The target is a ClpA/ClpB-like protein from Dinghuibacter.

Target sequence: MPNPFSARAKEVLSFASEEAIRLDDHTLDTEHLLLGLIRQGNNYALTSFRHAHIDLDKLWKEAESASLLRGHSRRKPDLRLPLSRTATKVLERAEREARSLQSALIEPEHLVLALLRHKRNRAARILEQFSLGYEEFLRNLR

Starting nanobody, numbered sequentially along the chain: QVQLVESGGGLVQVGGSLRLSCVVSGSISNSILMGWYRQAPGKRREMVADILSTGGTNYAGSVKGRFTISRDNAKKTSYLQMNNVKPEDTGVYYCRLLKSQNYWGQGTQVTVSS

All structures here are computed rather than measured, as is every judgment that an edit strengthens, weakens or preserves binding.

The first variant changes the binder's Ile32 to Phe in CDR1 and Ser100 to Tyr in CDR3, and predicted affinity is much lower. In the starting design, Ile32 rests against the target's Asp57 and Trp60, while Ser100 shares a backbone hydrogen bond with target Leu56. The variant cannot be placed reliably on the target. Either aromatic ring may be too bulky for its site, and the starting design remains the incumbent, the best design so far.

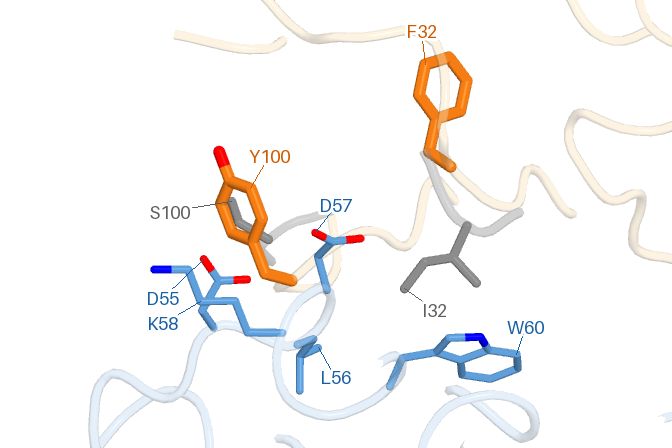
Ile32 to Phe and Ser100 to Tyr are laid onto the starting pose near target Leu56, Asp57 and Trp60, with old side chains gray, new ones orange and target residues blue. Each close-up shows one of several predicted models, with close polar atoms joined by dashes; the text follows the consensus of the predictions, so the two can differ.

Asn30 to Ser in CDR1, with Leu52 to Tyr in CDR2, is favored by the calculation. Position 30 only grazes target Asp57 before and after. Leu52 lies against the target's Arg22, Arg39 and Trp60, whereas Tyr52 keeps the Arg22 packing and hydrogen bonds to Glu19 and Arg39. A ring tipped with a hydroxyl plausibly suits this charged patch, although the edits are not tested separately. Elsewhere, binder Arg44 trades packing on target Arg8 for a salt bridge with Glu11. Both edits are carried forward.

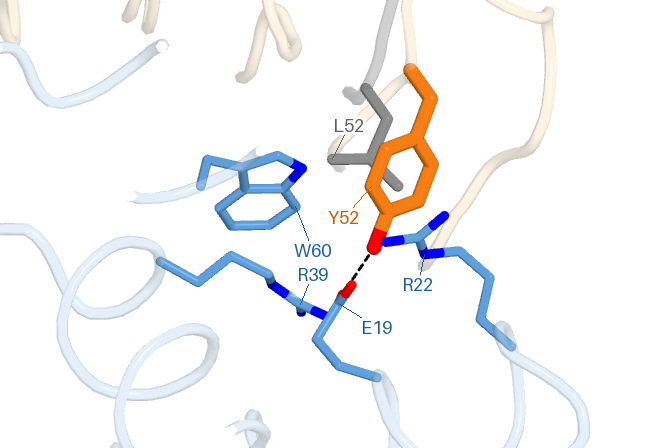
Leu52 to Tyr is shown among target Glu19, Arg22, Arg39 and Trp60.

Changing Leu33 to Ala in CDR1 and returning Tyr52 to Leu is expected to reduce affinity greatly. Alanine is probably too short to reproduce the packing of Leu33 against target Arg39, and leucine cannot make the tyrosine's hydrogen bonds. No dependable model of the complex emerges, so this reading rests on the old contacts alone.

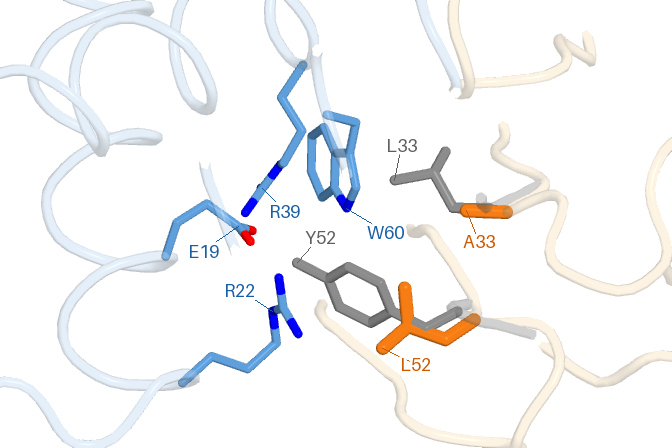
Leu33 to Ala and Tyr52 to Leu are overlaid on the incumbent's pose beside target Glu19, Arg22 and Arg39.

The calculation strongly disfavors Leu33 to Gly combined with Arg96 to Asn in CDR3. In the incumbent, Leu33 touches target Arg39, and Arg96 hydrogen bonds to the backbone of target Ile38 and Arg39. Glycine removes a side chain and may loosen CDR1, while asparagine has less reach than arginine. The variant's placement is uncertain, and neither edit can be singled out.

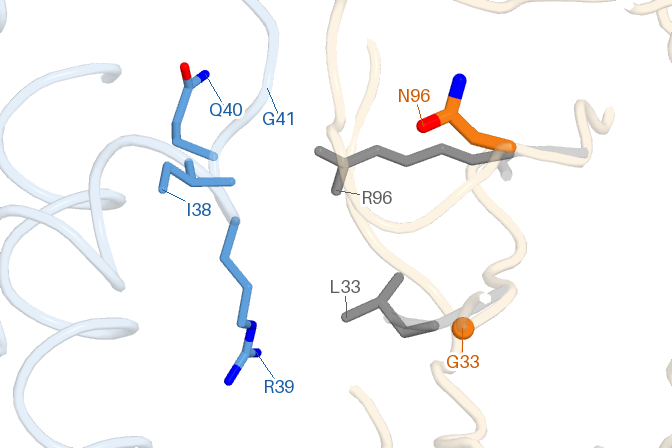
Leu33 to Gly and Arg96 to Asn are superimposed on the incumbent's pose near target Ile38 through Gly41.

With Tyr52 to Leu and Asn58 to Ile, both in CDR2, predicted affinity is far lower. The hydroxyl that bonds to target Glu19 and Arg39 disappears, and Asn58, which only brushes target Glu18 and Arg39, becomes nonpolar. The new contacts are unresolved, but a greasier CDR2 seems a poor match for these charged neighbors.

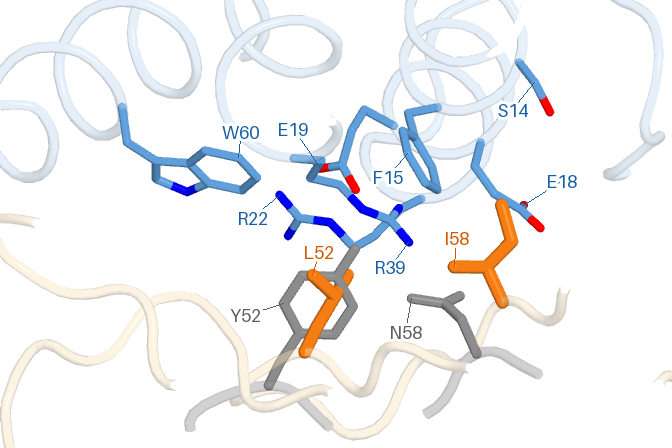
Tyr52 to Leu and Asn58 to Ile appear with target Glu18, Glu19, Arg22 and Arg39.

In CDR3, Arg96 to Pro and Leu98 to Gly are together expected to reduce affinity sharply. Proline cannot donate the arginine's hydrogen bonds to the target backbone, and glycine has nothing to replace the leucine's packing against target Ile38. Both residues also alter backbone flexibility, so a reshaped loop might explain why no convincing bound arrangement is found.

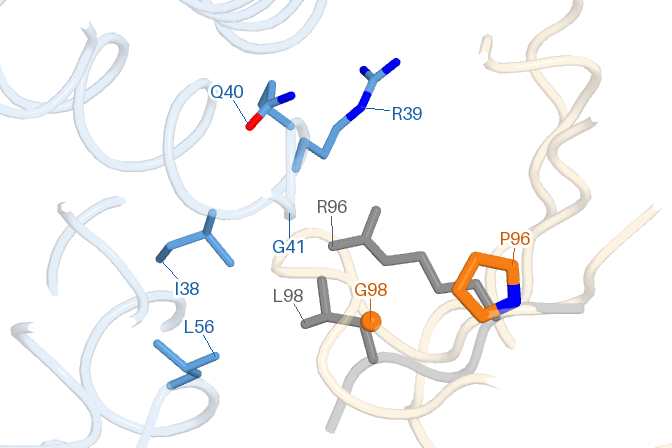
Arg96 to Pro and Leu98 to Gly are laid onto the incumbent's pose by target Ile38, Arg39 and Leu56.

Another CDR3 pair, Lys99 to Arg and Asn102 to Leu, gives higher predicted affinity. Lys99 makes only glancing contact, while Arg99 forms a backbone-to-backbone hydrogen bond with target Asp57. Leu102 gives up the asparagine's hydrogen bond to target Gly41 and instead packs against Gly41 and Leu56, suggesting that this spot rewards nonpolar cover. Binder Leu98 also settles against Leu56, binder Ile32 reaches target Lys61, and Tyr52 shifts a hydrogen bond from target Arg39 to Arg22. This variant becomes the incumbent.

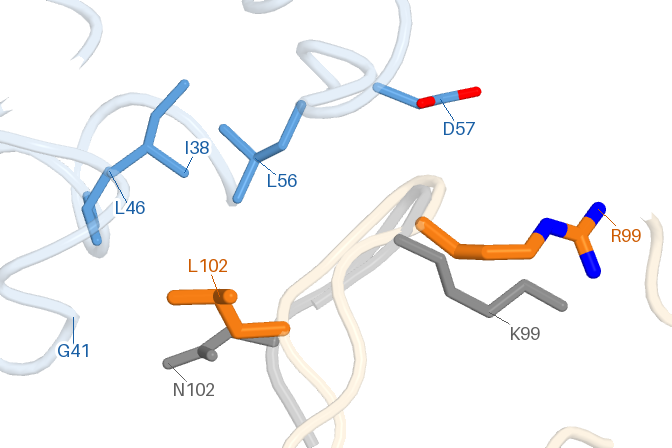
Lys99 to Arg and Asn102 to Leu are shown with target Gly41, Leu56 and Asp57.

Ile32 to Ser, paired with the reversal of Arg99 to Lys, is heavily disfavored by the calculation. Ile32 spans the target's Asp57, Trp60 and Lys61, a surface that small, polar serine would struggle to cover. Lysine could in principle keep the backbone bond to Asp57, and it occurs in earlier incumbents. Suspicion therefore leans toward position 32, although there is no trustworthy structure to confirm it.

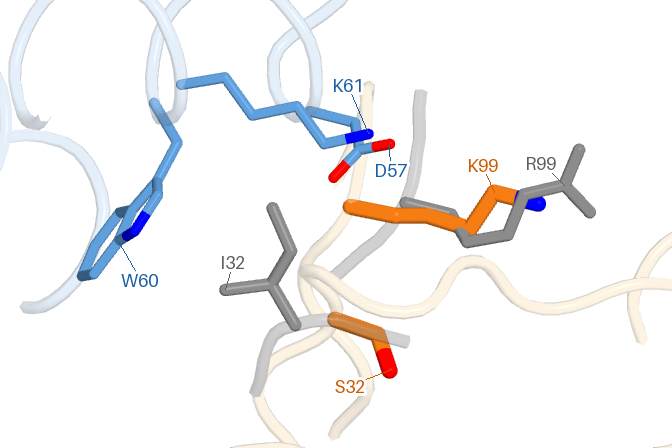
Ile32 to Ser and Arg99 to Lys are overlaid on the incumbent's pose next to target Asp57, Trp60 and Lys61.

Predicted affinity is much lower for Gly56 to Ser in CDR2 together with Leu102 to Asn. Binder position 56 has no persistent target contact in either form. Asn102 recovers its hydrogen bond to the backbone of target Gly41 but loses the leucine's packing on Gly41 and Leu56, and binder Ile32 and Leu98 lose some packing too. Nonpolar contact appears more valuable here than the hydrogen bond, though replacing glycine could also strain CDR2.

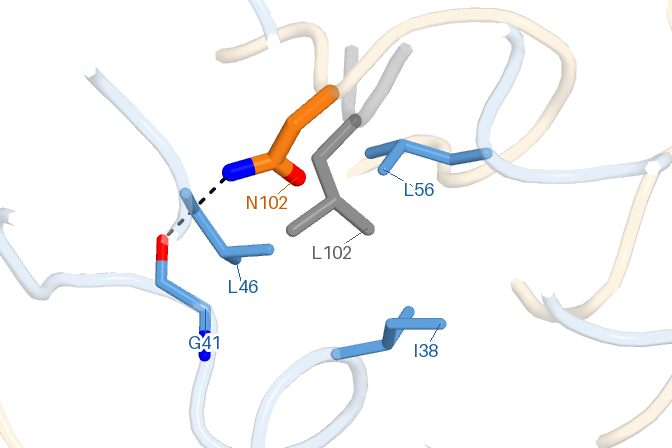
Leu102 to Asn is shown amid target Ile38, Gly41, Leu46 and Leu56.

A variant carrying Ile32 to Ser and Asn58 to Gly is expected to reduce affinity by a wide margin. Its binding geometry is undetermined. Asn58 only skims target Glu18, Glu19 and Arg39, so the more obvious loss is the isoleucine's packing around target Trp60, though glycine may add unhelpful flexibility.

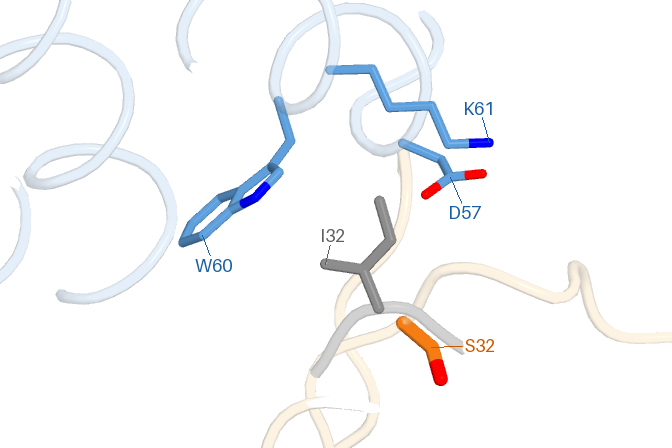
Ile32 to Ser is superimposed on the incumbent's pose with target Asp57, Trp60 and Lys61.

Asn58 to Gln with Arg96 to Leu is strongly disfavored by the calculation. The first edit lengthens a side chain that hardly meets the target, and the second removes a hydrogen bond to the backbone of target Arg39. Leucine may sit poorly near that polar backbone, but without a reliable complex the contacts do not explain so large a drop.

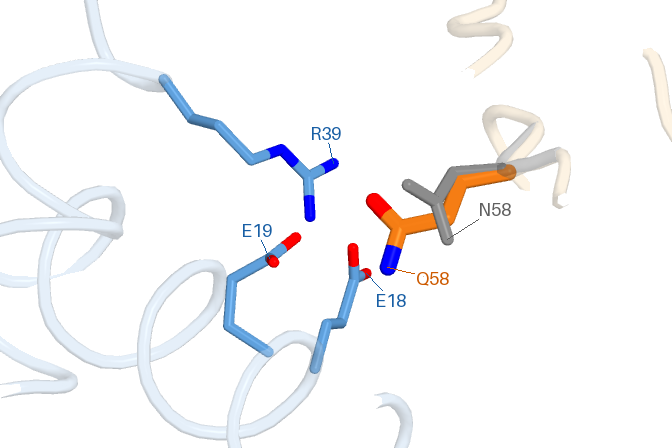
Asn58 to Gln is laid onto the incumbent's pose near target Glu18, Glu19 and Arg39.

Asp50 to Gln in CDR2, together with Arg96 to Asn, is expected to enhance affinity. Asp50 forms a salt bridge with target Arg39, whereas Gln50 packs along that arginine and hydrogen bonds to both its side chain and its backbone. Asn96 makes no lasting target contact, and binder Asn58 now leans on Arg39. Glutamine's longer side chain can both donate and accept hydrogen bonds, so it may take over the backbone-binding role of Arg96. Removing opposite charges together also preserves net charge. Both edits join the incumbent.

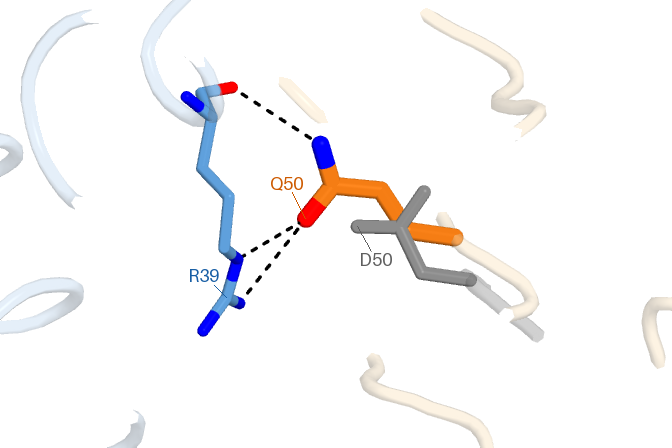
Asp50 to Gln is shown beside target Arg39.

For Ile32 to Thr plus Tyr52 to Arg, predicted affinity is far lower. Thr32 hydrogen bonds to target Asp57 and still touches Trp60, but no longer packs against Asp57 or Lys61. Arg52 gains a salt bridge with target Glu19, yet loses the tyrosine's contact with Trp60 and puts a positive charge beside target Arg22. Repulsion and thinner packing probably outweigh the new polar interactions.

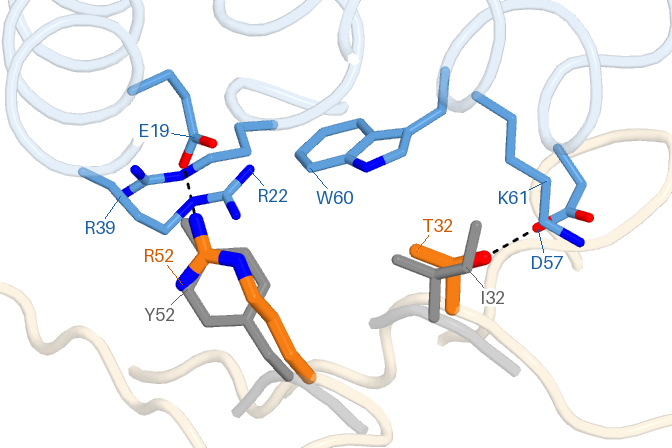
Ile32 to Thr and Tyr52 to Arg appear with target Glu19, Arg22, Asp57, Trp60 and Lys61.

The calculation heavily disfavors Gln50 to His combined with Ser100 to Asp. It settles on no clear binding mode, so the reasons are tentative. A rigid histidine ring may be unable to follow target Arg39 as glutamine does. Ser100 pairs its backbone with that of target Leu56, and an aspartate there would bring negative charge near the flanking Asp55 and Asp57.

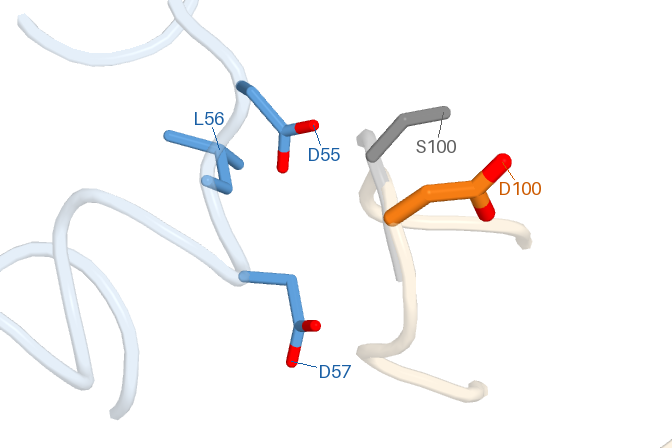
Ser100 to Asp is overlaid on the incumbent's pose alongside target Asp55, Leu56 and Asp57.

Leu33 to Asn and Leu98 to Ile are jointly expected to reduce affinity greatly. In the incumbent, both leucines touch target Trp60, and Leu98 also contacts target Ile38 and Leu56. Asparagine brings polarity to this hydrophobic cluster, while isoleucine branches closer to the backbone than leucine. Either could spoil the fit, and the variant cannot be positioned with confidence.

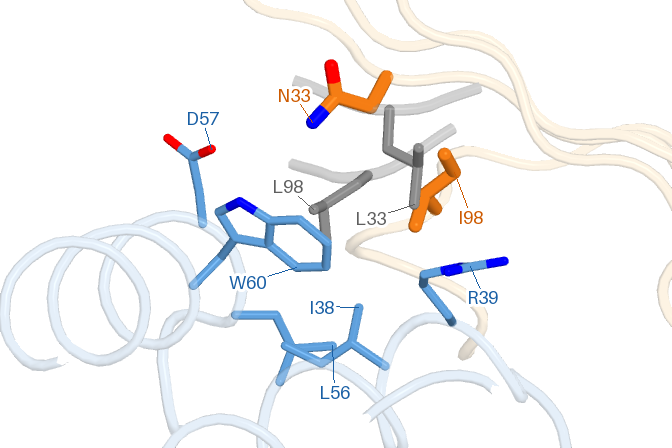
Leu33 to Asn and Leu98 to Ile are superimposed on the incumbent's pose near target Ile38, Leu56 and Trp60.

Back in CDR2, Tyr52 to Ile with Asn58 to Ser gives much lower predicted affinity. Ile52 still lies against target Arg22, but lacks the tyrosine's hydrogen bonds to Glu19 and Arg22 and its packing on Glu19 and Trp60. Binder Leu33 also loses its packing on Trp60. Ser58 exchanges packing against target Arg39 for hydrogen bonds to Glu18 and Arg39, which apparently do not compensate.

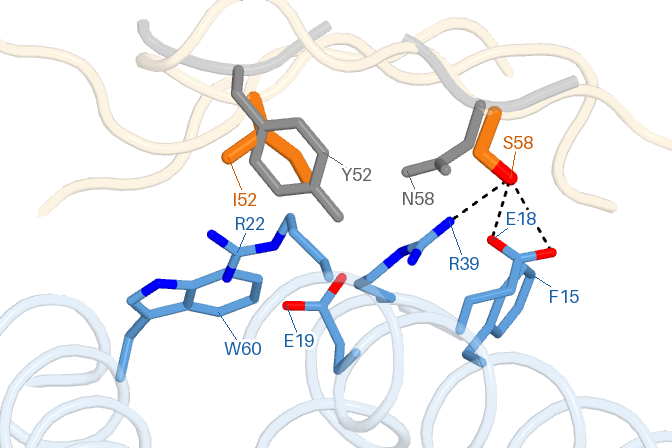
Tyr52 to Ile and Asn58 to Ser are shown among target Glu18, Glu19, Arg22, Arg39 and Trp60.

The CDR3 edits Gln101 to Glu and Leu102 to Ala are strongly disfavored by the calculation. Gln101 lightly contacts target Arg50 and Leu56, and Leu102 covers target Gly41. Glutamate might be attracted to Arg50, but no credible complex supports that idea. Lost cover over Gly41 is a plausible cost, as is stripping water from the new charge.

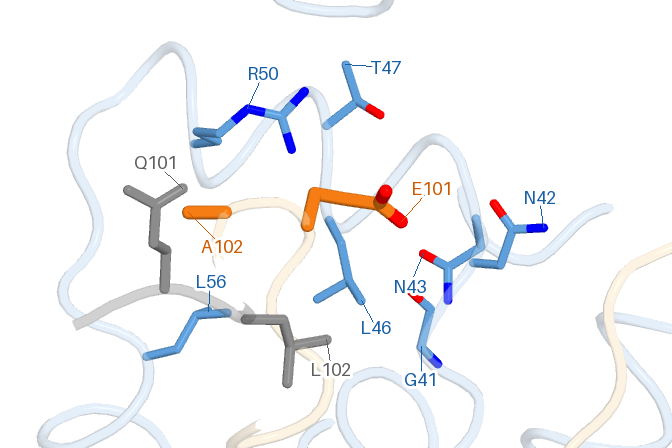
Gln101 to Glu and Leu102 to Ala are laid onto the incumbent's pose by target Gly41, Arg50 and Leu56.

With Tyr52 to Trp and Asn58 to Val, predicted affinity is far lower. Tryptophan is aromatic but larger, and lacks the hydroxyl that tyrosine offers to target Glu19 and Arg22. Valine puts a branched, nonpolar group where Asn58 meets target Arg39. The new contacts cannot be established, so crowding and lost polarity both remain possible causes.

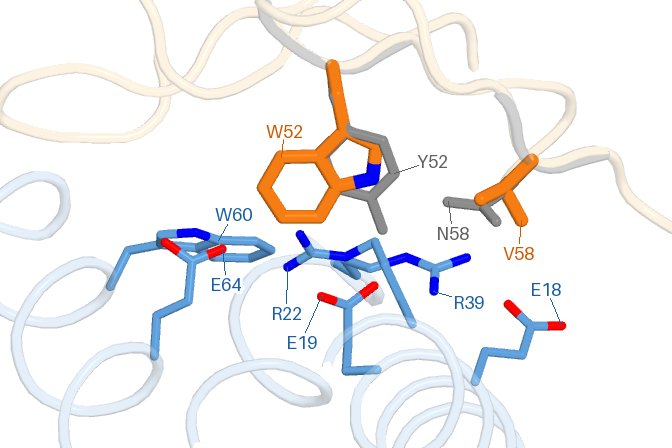
Tyr52 to Trp and Asn58 to Val are overlaid on the incumbent's pose with target Glu19, Arg22, Arg39 and Trp60.

The best design overall is the incumbent carrying Asn30 to Ser, Asp50 to Gln, Leu52 to Tyr, Arg96 to Asn, Lys99 to Arg and Asn102 to Leu. Its predicted affinity is much higher than that of the starting design, and its interface is modelled with confidence.

Final sequence: QVQLVESGGGLVQVGGSLRLSCVVSGSISSSILMGWYRQAPGKRREMVAQIYSTGGTNYAGSVKGRFTISRDNAKKTSYLQMNNVKPEDTGVYYCNLLRSQLYWGQGTQVTVSS

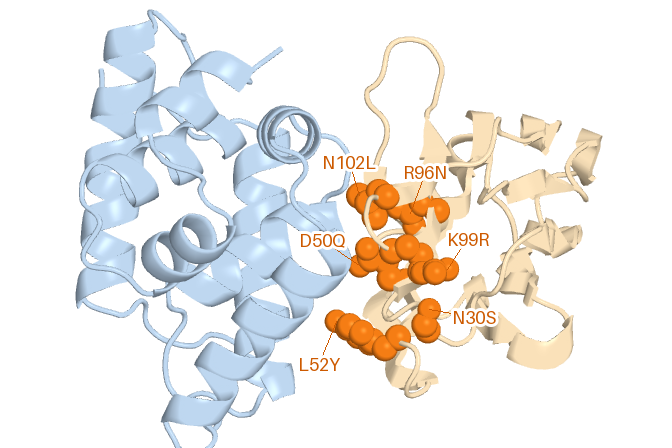
The whole final complex is shown with the target pale blue, the binder pale orange and the side chains that differ from the start as orange spheres.

Against this target, the predictions favor a binder that covers nonpolar surface with medium-sized aliphatic side chains. Binder Ile32, Leu33 and Leu98 gather around target Trp60, with Leu98 extending to Ile38 and Leu56, while binder Leu102 covers target Gly41. Arg99 and Ser100 anchor CDR3 through backbone hydrogen bonds to target Asp57 and Leu56.

At the charged patch, the predictions favor neutral side chains that both pack and hydrogen bond: Tyr52 against target Glu19 and Arg22, and Gln50, accompanied by Asn96, against target Arg39. The unedited framework also takes part, with Tyr37 bonding to the backbone of target Arg39, Arg44 pairing with target Glu11 and Met47 resting on target Phe15.

The calculation disfavors variants that shrink the aliphatic side chains or make them polar, replace Tyr52, or put a bulky or acidic residue at position 100. Even similar residues, such as isoleucine at 98 or tryptophan at 52, cannot be assumed safe. Because every variant changes two residues, these preferences are inferences from pairs, but together they advise against giving up close packing merely to gain a hydrogen bond or salt bridge.